The target was an alpha/beta hydrolase fold protein.

Target sequence: MDLHYEIQGKGDPVVLLHSGGVDSRDWQFIAPQLAQTHQVITYDQRGTGKSSPRLEPVNHVEDFRRLLDSLEIDKAVLVGHSIGGQIATDFTLDNPERVTKLVLVAPGLTGFQFSPEFDRYVQAIWAAVPDVEKMLDVTLNSPVYAVHAIVNSPQRDRFYQIKHHNVLRAFEWKNFDQVWRQPPAIERLNELKSKTLFIIGTQDSEDCFRIAKFFKQVPDIRFAQIEGADHIPTLTHPQEVYHLITQFLSESQY

Starting minibinder sequence: GLTPEEEADKKRKFAEMMELVRQYLKSRREGYTDEDPKVKELIRQIKALVPELMEFQKKNYPGQLV

Predicted structure:
């Protein structure tokens, strides 16, 4: 397995899938707490953290499937943040028998068309290439994927260092192409069979709330909001995220 | 929209830009600063490619770098 992963705790398996532009440190405040009652798996997606770089088009969902198979995990709870939620959603659509419950934290959605404001933010990032510090300044000052809560928190420098590491990792990539599910998940959400919890910060972006609206098509879904959180509640509001996850996991068939 | 040939050309130029970025980073790891003439030339070449590639990057690689 050419992806870096860590396993903590014992019990029923829970896999935590990190946000884009970061790595498994996304979960550093949540994974140890979940590990008191579950077997918790974290991993670095291809091209991030300590995992192998992207040498060919990346298929994040296939990478995830291979990870589960290599660990001999037949069925697990999936907790996906942002792009990790996109991976978990796509995986669950194609492998519902492999998923106990699905938790999504401000998830991406395959097939979703981003706003013009998001497109301009992405353009500003690329305009700053190759100046990594300037690229990160664009991110930290962005009104679109506002990180206001994390910028004004004790976790600001931690988040900056994680992002800085992963921008440098991205410059190692030989291929930026991604392979995603066809048909895209946005067209198939009514077929998502898993019990699903959707978590979103009240201060997250307009695009994230537009994605939440599409997820209303999921037959068995619950929505929860975290007051004052923006896009990175895993680092700014870890206790709230942890509480919502454990409450959802303890709610069995009743 | 771009033809298949135009998209292939933009993909090749994107790969060229990323190779220049890696050379820039190598220079920085070796202790050169942005004031060094060779580093300034790398930056100039990268910046010349960015506007040409902006639509291609937006369509094909949205949000990947941060």
């Amino acid at each position: 397995m050419d992806l870096h992963y860590e396993i903590q705790g014992k019990g029923d398996p829970v896999v935590l899938l990190h946000s884009g532009g970061v790595d498994s440190r996304d979960w550093q405040f949540i994974a140890p707490q979940l590990a008191q009652t579950h077997q918790v798996i974290t991993y670095d997606q291809r091209g991030t953290g300590k995992s192998s770089p992207r040498l060919e088009p990346v298929n994040h969902v296939e990478d995830f499937r291979r990870l589960l198979d290599s660990l001999e995990i037949d069925k697990a709870v999936l907790v996906g943040h942002s792009i990790g939620g996109q991976i978990a959603t796509d995986f669950t659509l194609d492998n519902p028998e492999r998923v106990t419950k699905l938790v999504l934290v401000a998830p991406g959605l395959t097939g979703f068309q981003f706003s013009p404001e998001f497109d301009r933010y992405v353009q500003a990032i690329w305009a700053a290439v190759p100046d990594v510090e300037k690229m990160l300044d664009v991110t930290l000052n962005s009104p679109v994927y506002a990180v206001h809560a994390i910028v004004n928190s004790p976790q600001r420098d931690r988040f900056y260092q994680i992002k800085h590491h992963n921008v440098l990792r991205a410059f190692e990539w030989k291929n930026f192409d991604q392979v995603w599910r066809q048909p895209p998940a946005i067209e198939r959400l009514n077929e998502l069979k898993s019990k699903t919890l959707f978590i979103i910060g009240t201060q997250d972006s307009e695009d994230c709330f537009r994605i939440a609206k599409f997820f209303k098509q999921v037959p068995d879904i619950r929505f929860a909001q975290i007051e004052g959180a923006d896009h990175i509640p895993t680092l700014t509001h870890p206790q709230e995220v942890y509480h919502l996850i454990t409450q959802f996991l303890s709610e069995s068939q009743y | 929209g771009l033809t298949p040939e135009e998209e292939a050309d933009k993909k090749r130029k994107f790969a060229e830009m990323m190779e220049l970025v890696r050379q820039y980073l190598k220079s920085r790891r070796e202790g050169y600063t942005d004031e060094d003439p060779k580093v300034k030339e790398l930056i100039r070449q990268i910046k010349a490619l960015v506007p040409e590639l902006m639509e291609f990057q937006k369509k094909n690689y949205p949000g990947q770098l941060v």

All structures and binding outcomes described here were predicted by computation rather than measured.

The first mutant carried K58V in binder helix 2, where the lysine lay against target D119. The modelled interface improved, and the mutant became the current lead. Valine reached target V122 and Q123 as well as D119, suggesting that a compact nonpolar side chain fitted this helical surface better.

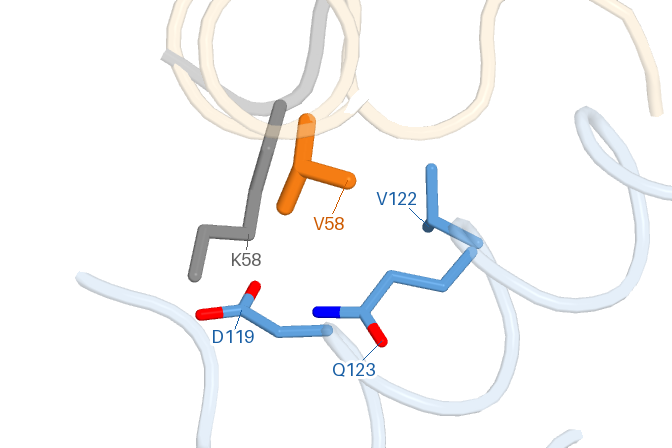
K58V beside target D119, V122 and Q123, with the old side chain gray, the new one orange and target residues blue. The close-ups each come from a single predicted structure, whose polar contacts are dashed; the text follows the consensus of the predictions, so the two can differ.

V21T changed a helix 1 valine that touched target P130 and F171. Predicted binding was essentially unchanged, and valine was retained. Threonine, which has nearly the same shape, met the same residues, although binder L65 lost contact with F171.

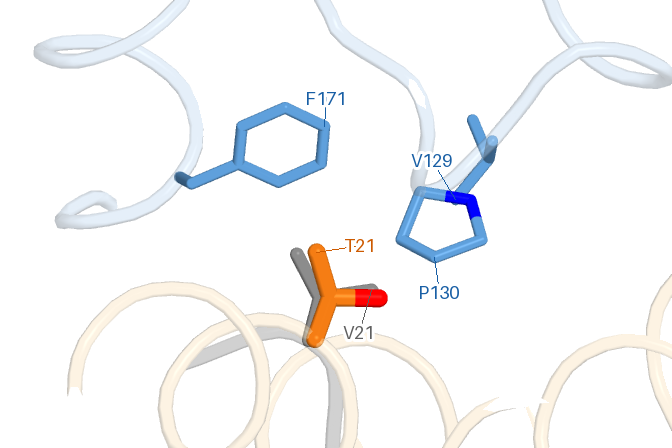
V21T with target V129, P130 and F171.

In the binder's C-terminal loop, L65I replaced a leucine nestled among target I125, W126, M135, F171 and F176. The modelled interface neither improved nor deteriorated, so leucine stayed. Isoleucine lost I125 and F176, but its remaining hydrophobic contacts apparently sufficed.

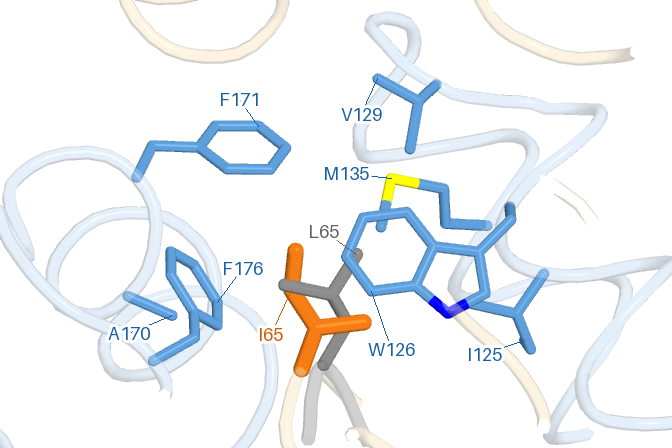
L65I with target I125, W126, V129, M135, A170, F171 and F176.

Y61D, in the same loop, replaced a tyrosine that rested against target F176 and D177 and hydrogen-bonded to the latter. It was predicted to weaken binding and was discarded. Aspartate instead contacted target V122 and W126, hydrogen-bonding to the tryptophan, while binder L65 lost I125 and M135. The new contacts probably could not make up for those of the tyrosine.

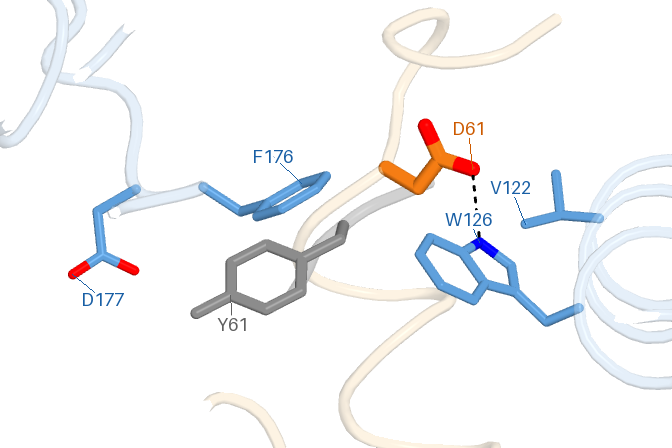
Y61D with target V122, W126, F176 and D177.

L25K altered a helix 1 leucine lying against target L168 and F171. The modelled interface deteriorated sharply, and the substitution was rejected. Lysine kept these neighbors and formed a salt bridge with target E172, but binder R22 and L65 lost interactions with F171. Placing a charge on this hydrophobic patch likely cost more than the salt bridge returned.

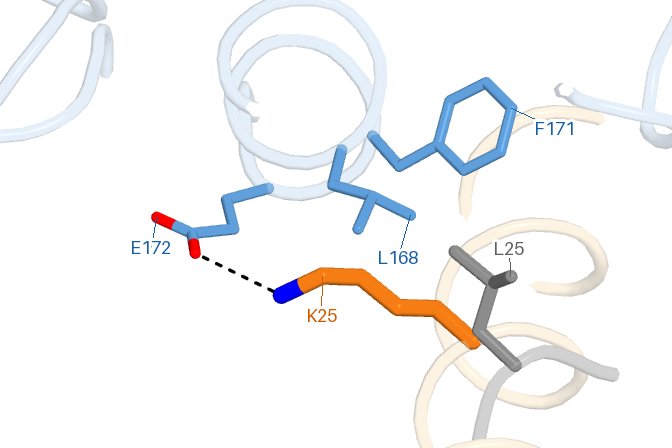
L25K with target L168, F171 and E172.

Q64S shortened a loop glutamine that hydrogen-bonded to target R54 and touched Q178. The prediction showed little change, and glutamine was kept. Serine exchanged those partners for target F176, and binder L65 lost I125 and F176. The glutamine's polar contacts thus appeared dispensable.

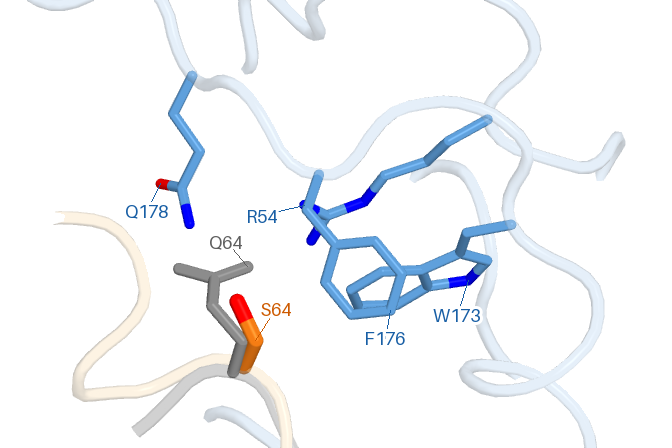
Q64S with target R54, W173, F176 and Q178.

V50I enlarged a helix 2 valine that only grazed target W126 and A127. This mutant was predicted to strengthen binding and became the current lead. Isoleucine reached target V129, plausibly filling a small gap with its extra carbon. Target E172 also gained a contact with binder R22 and a salt bridge with binder R29, which may have contributed.

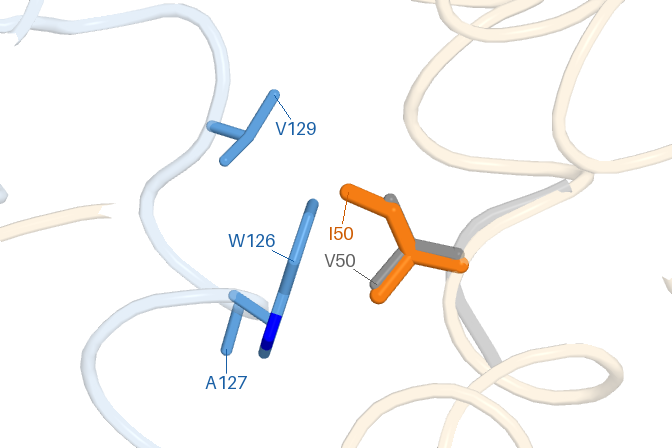
V50I with target W126, A127 and V129.

A15Y was made at a helix 1 alanine with no consistent target contact. Predicted binding stayed about level, and the substitution was not adopted. Tyrosine touched target N175 and hydrogen-bonded to the F176 backbone, while binder P62 lost target F114. Added contact at this edge seemed to offer no net benefit.

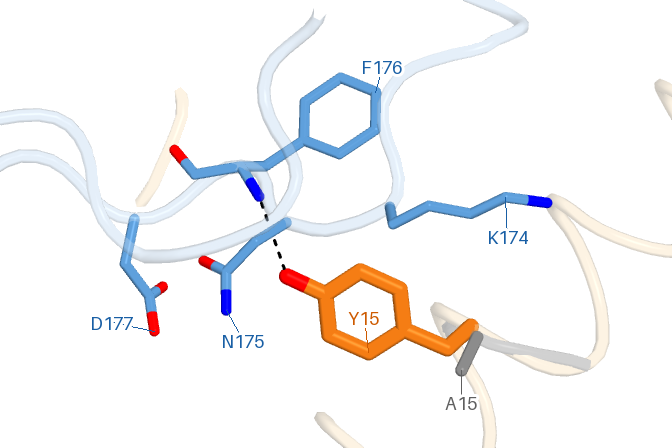
A15Y with target K174, N175, F176 and D177.

K11Y replaced a helix 1 lysine that formed a salt bridge with target D177. It was predicted to impair binding severely and was dropped. Tyrosine touched target N175 and hydrogen-bonded to D177, but binder E7 now lay near that like-charged aspartate. Binder R22 and R29 also lost target E172, and R22 its bond to the W173 backbone. A neutral hydrogen bond was probably a poor substitute for the positive charge.

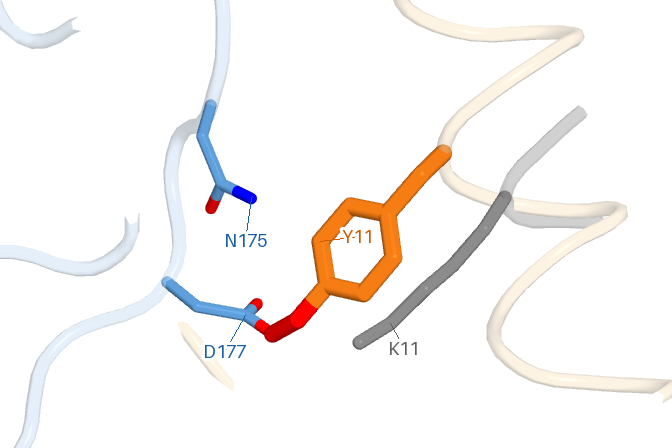
K11Y with target N175 and D177.

V58R changed the helix 2 valine that contacted target D119, V122 and Q123. The modelled interface deteriorated, so valine remained. Arginine formed a salt bridge with D119 but lost V122 and Q123, and binder M54 and Q64 lost target W126 and Q178, respectively. Like the original lysine, a long cationic side chain seemed less suitable here than a compact nonpolar one.

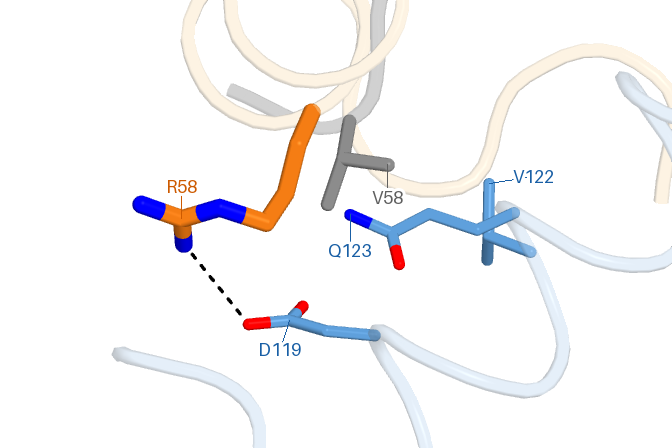
V58R with target D119, V122 and Q123.

At the binder's C-terminus, V66L replaced a valine touching target I125, M135 and T139. There was no appreciable effect on predicted binding, and valine was retained. Leucine traded T139 for target L136, K163 and V167, and its backbone hydrogen-bonded to K163. The site appeared to accept either aliphatic residue.

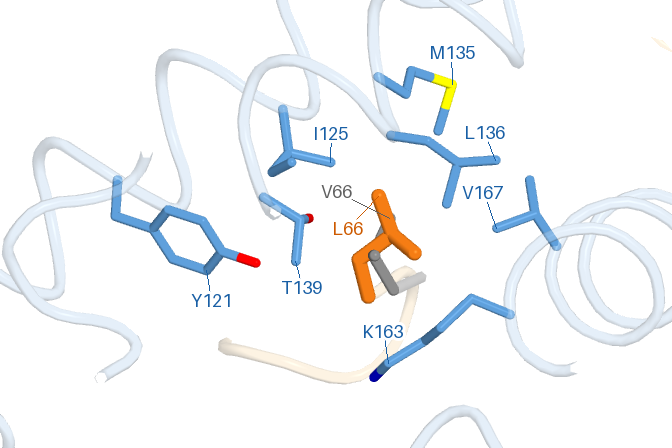
V66L with target Y121, I125, M135, L136, T139, K163 and V167.

Q57L changed a helix 2 glutamine that lay against target W126 in the current lead. The modelled interface improved, making this mutant the current lead. Leucine had the same partner, so the contacts alone did not explain the gain. A nonpolar side chain may simply cover the indole ring more favorably than an amide.

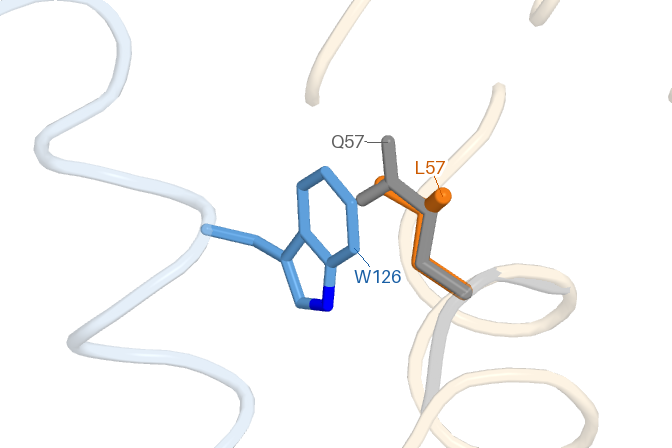
Q57L with target W126.

Y61L replaced the loop tyrosine, which by then touched target W126, F176 and D177 and still hydrogen-bonded to D177. The mutant was predicted to weaken binding and was set aside. Leucine preserved the aromatic partners but, like aspartate earlier, lost D177. Both results suggested that this position benefits from a ring with a hydroxyl able to reach that residue.

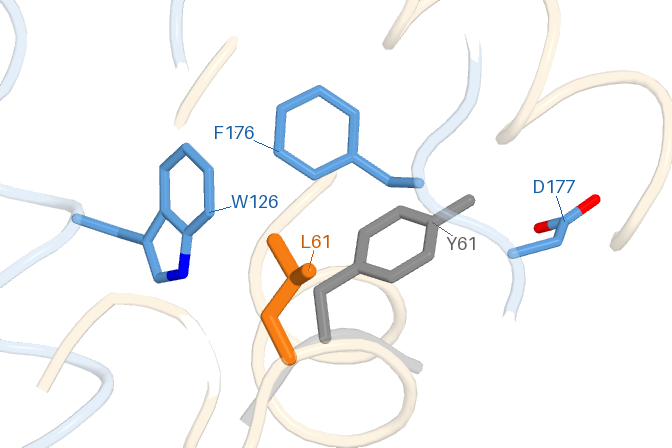
Y61L with target W126, F176 and D177.

In helix 1, Y24L replaced a tyrosine resting on target P130. The modelled interface was comparable, and tyrosine stayed. Leucine also met P130, and binder R22 gained contact with target K174. An aromatic ring seemed unnecessary for covering the proline.

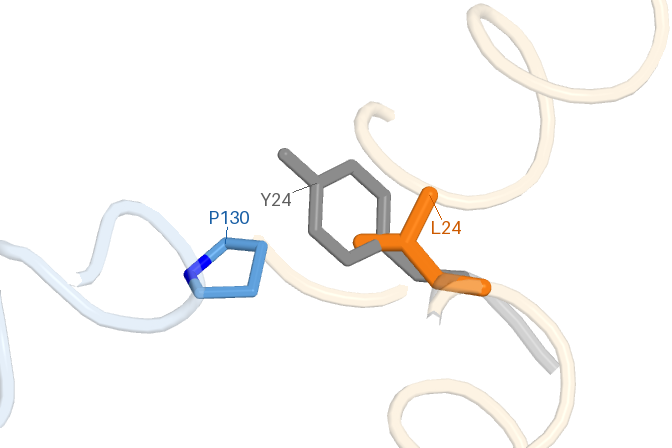
Y24L with target P130.

I43D altered a helix 2 isoleucine that only brushed target P130. Predicted binding hardly moved, and the substitution was not kept. Aspartate remained just as peripheral, which probably explained why its charge was tolerated. Binder R22 and K47 lost hydrogen bonds to the target backbone without evident penalty.

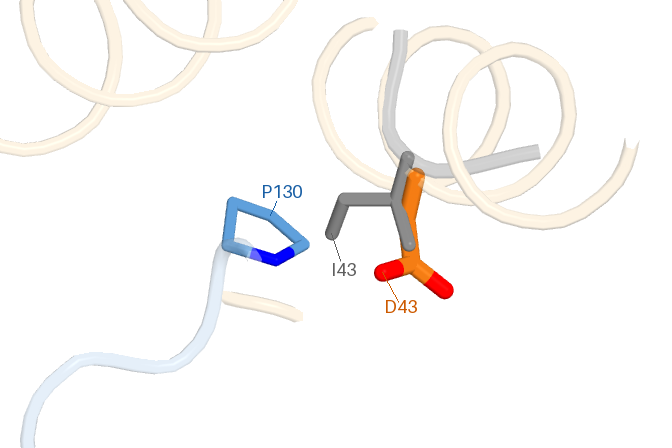
I43D with target P130.

G63I added a side chain at a loop glycine in marginal contact with target V122. This left predicted binding much as before, and glycine was retained. Isoleucine reached target F114 and F118, but binder Q64 lost its hydrogen bond to target Q178 and binder L65 lost target F176. The gains and losses may have cancelled.

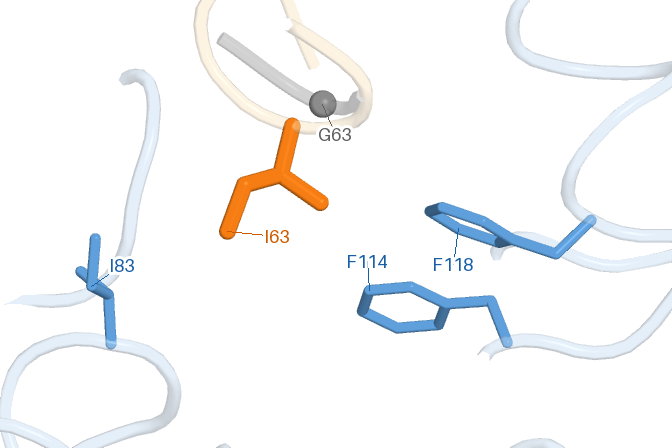
G63I with target I83, F114 and F118.

M54P replaced a helix 2 methionine spanning target Q123, W126 and A127. The modelled interface deteriorated greatly, and the mutant was rejected. Proline kept only Q123, and the binder's loop lost contacts with target F176 and Q178. Reduced coverage of W126 and the tendency of proline to distort helices were both plausible causes.

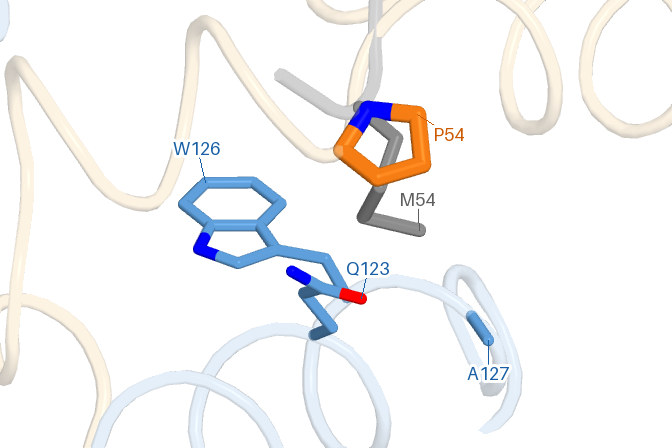
M54P with target Q123, W126 and A127.

The best design combined V50I, Q57L and K58V, all in helix 2. It was predicted to bind far better than the starting design, and its interface was modelled with confidence.

Final sequence: GLTPEEEADKKRKFAEMMELVRQYLKSRREGYTDEDPKVKELIRQIKALIPELMEFLVKNYPGQLV

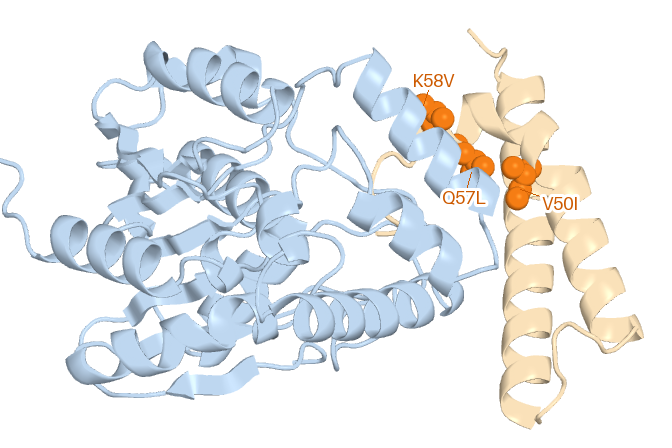
The final complex, with the target pale blue, the binder pale orange and side chains differing from the start shown as orange spheres.

Overall, the predictions favored nonpolar coverage of target W126, F171, F176 and their neighbors. In binder helix 2, this meant isoleucine at 50, methionine at 54, leucine at 57 and valine at 58. In helix 1, they favored leucine at 25 against target L168 and F171, alongside F14, M17 and M18, which were not varied. Loop positions 65 and 66 accepted the alternative aliphatic residues tried. The clearest polar preferences centered on target D177, which was best served by lysine at binder position 11 and tyrosine at 61.

The predictions argued against removing either partner of D177, placing proline at 54, or putting a long cationic residue at 25 or 58, even when it formed a salt bridge. The substitutions tried at binder positions 15, 21, 24, 43, 63 and 64 made little difference, and reaching more target residues did not by itself improve predicted binding.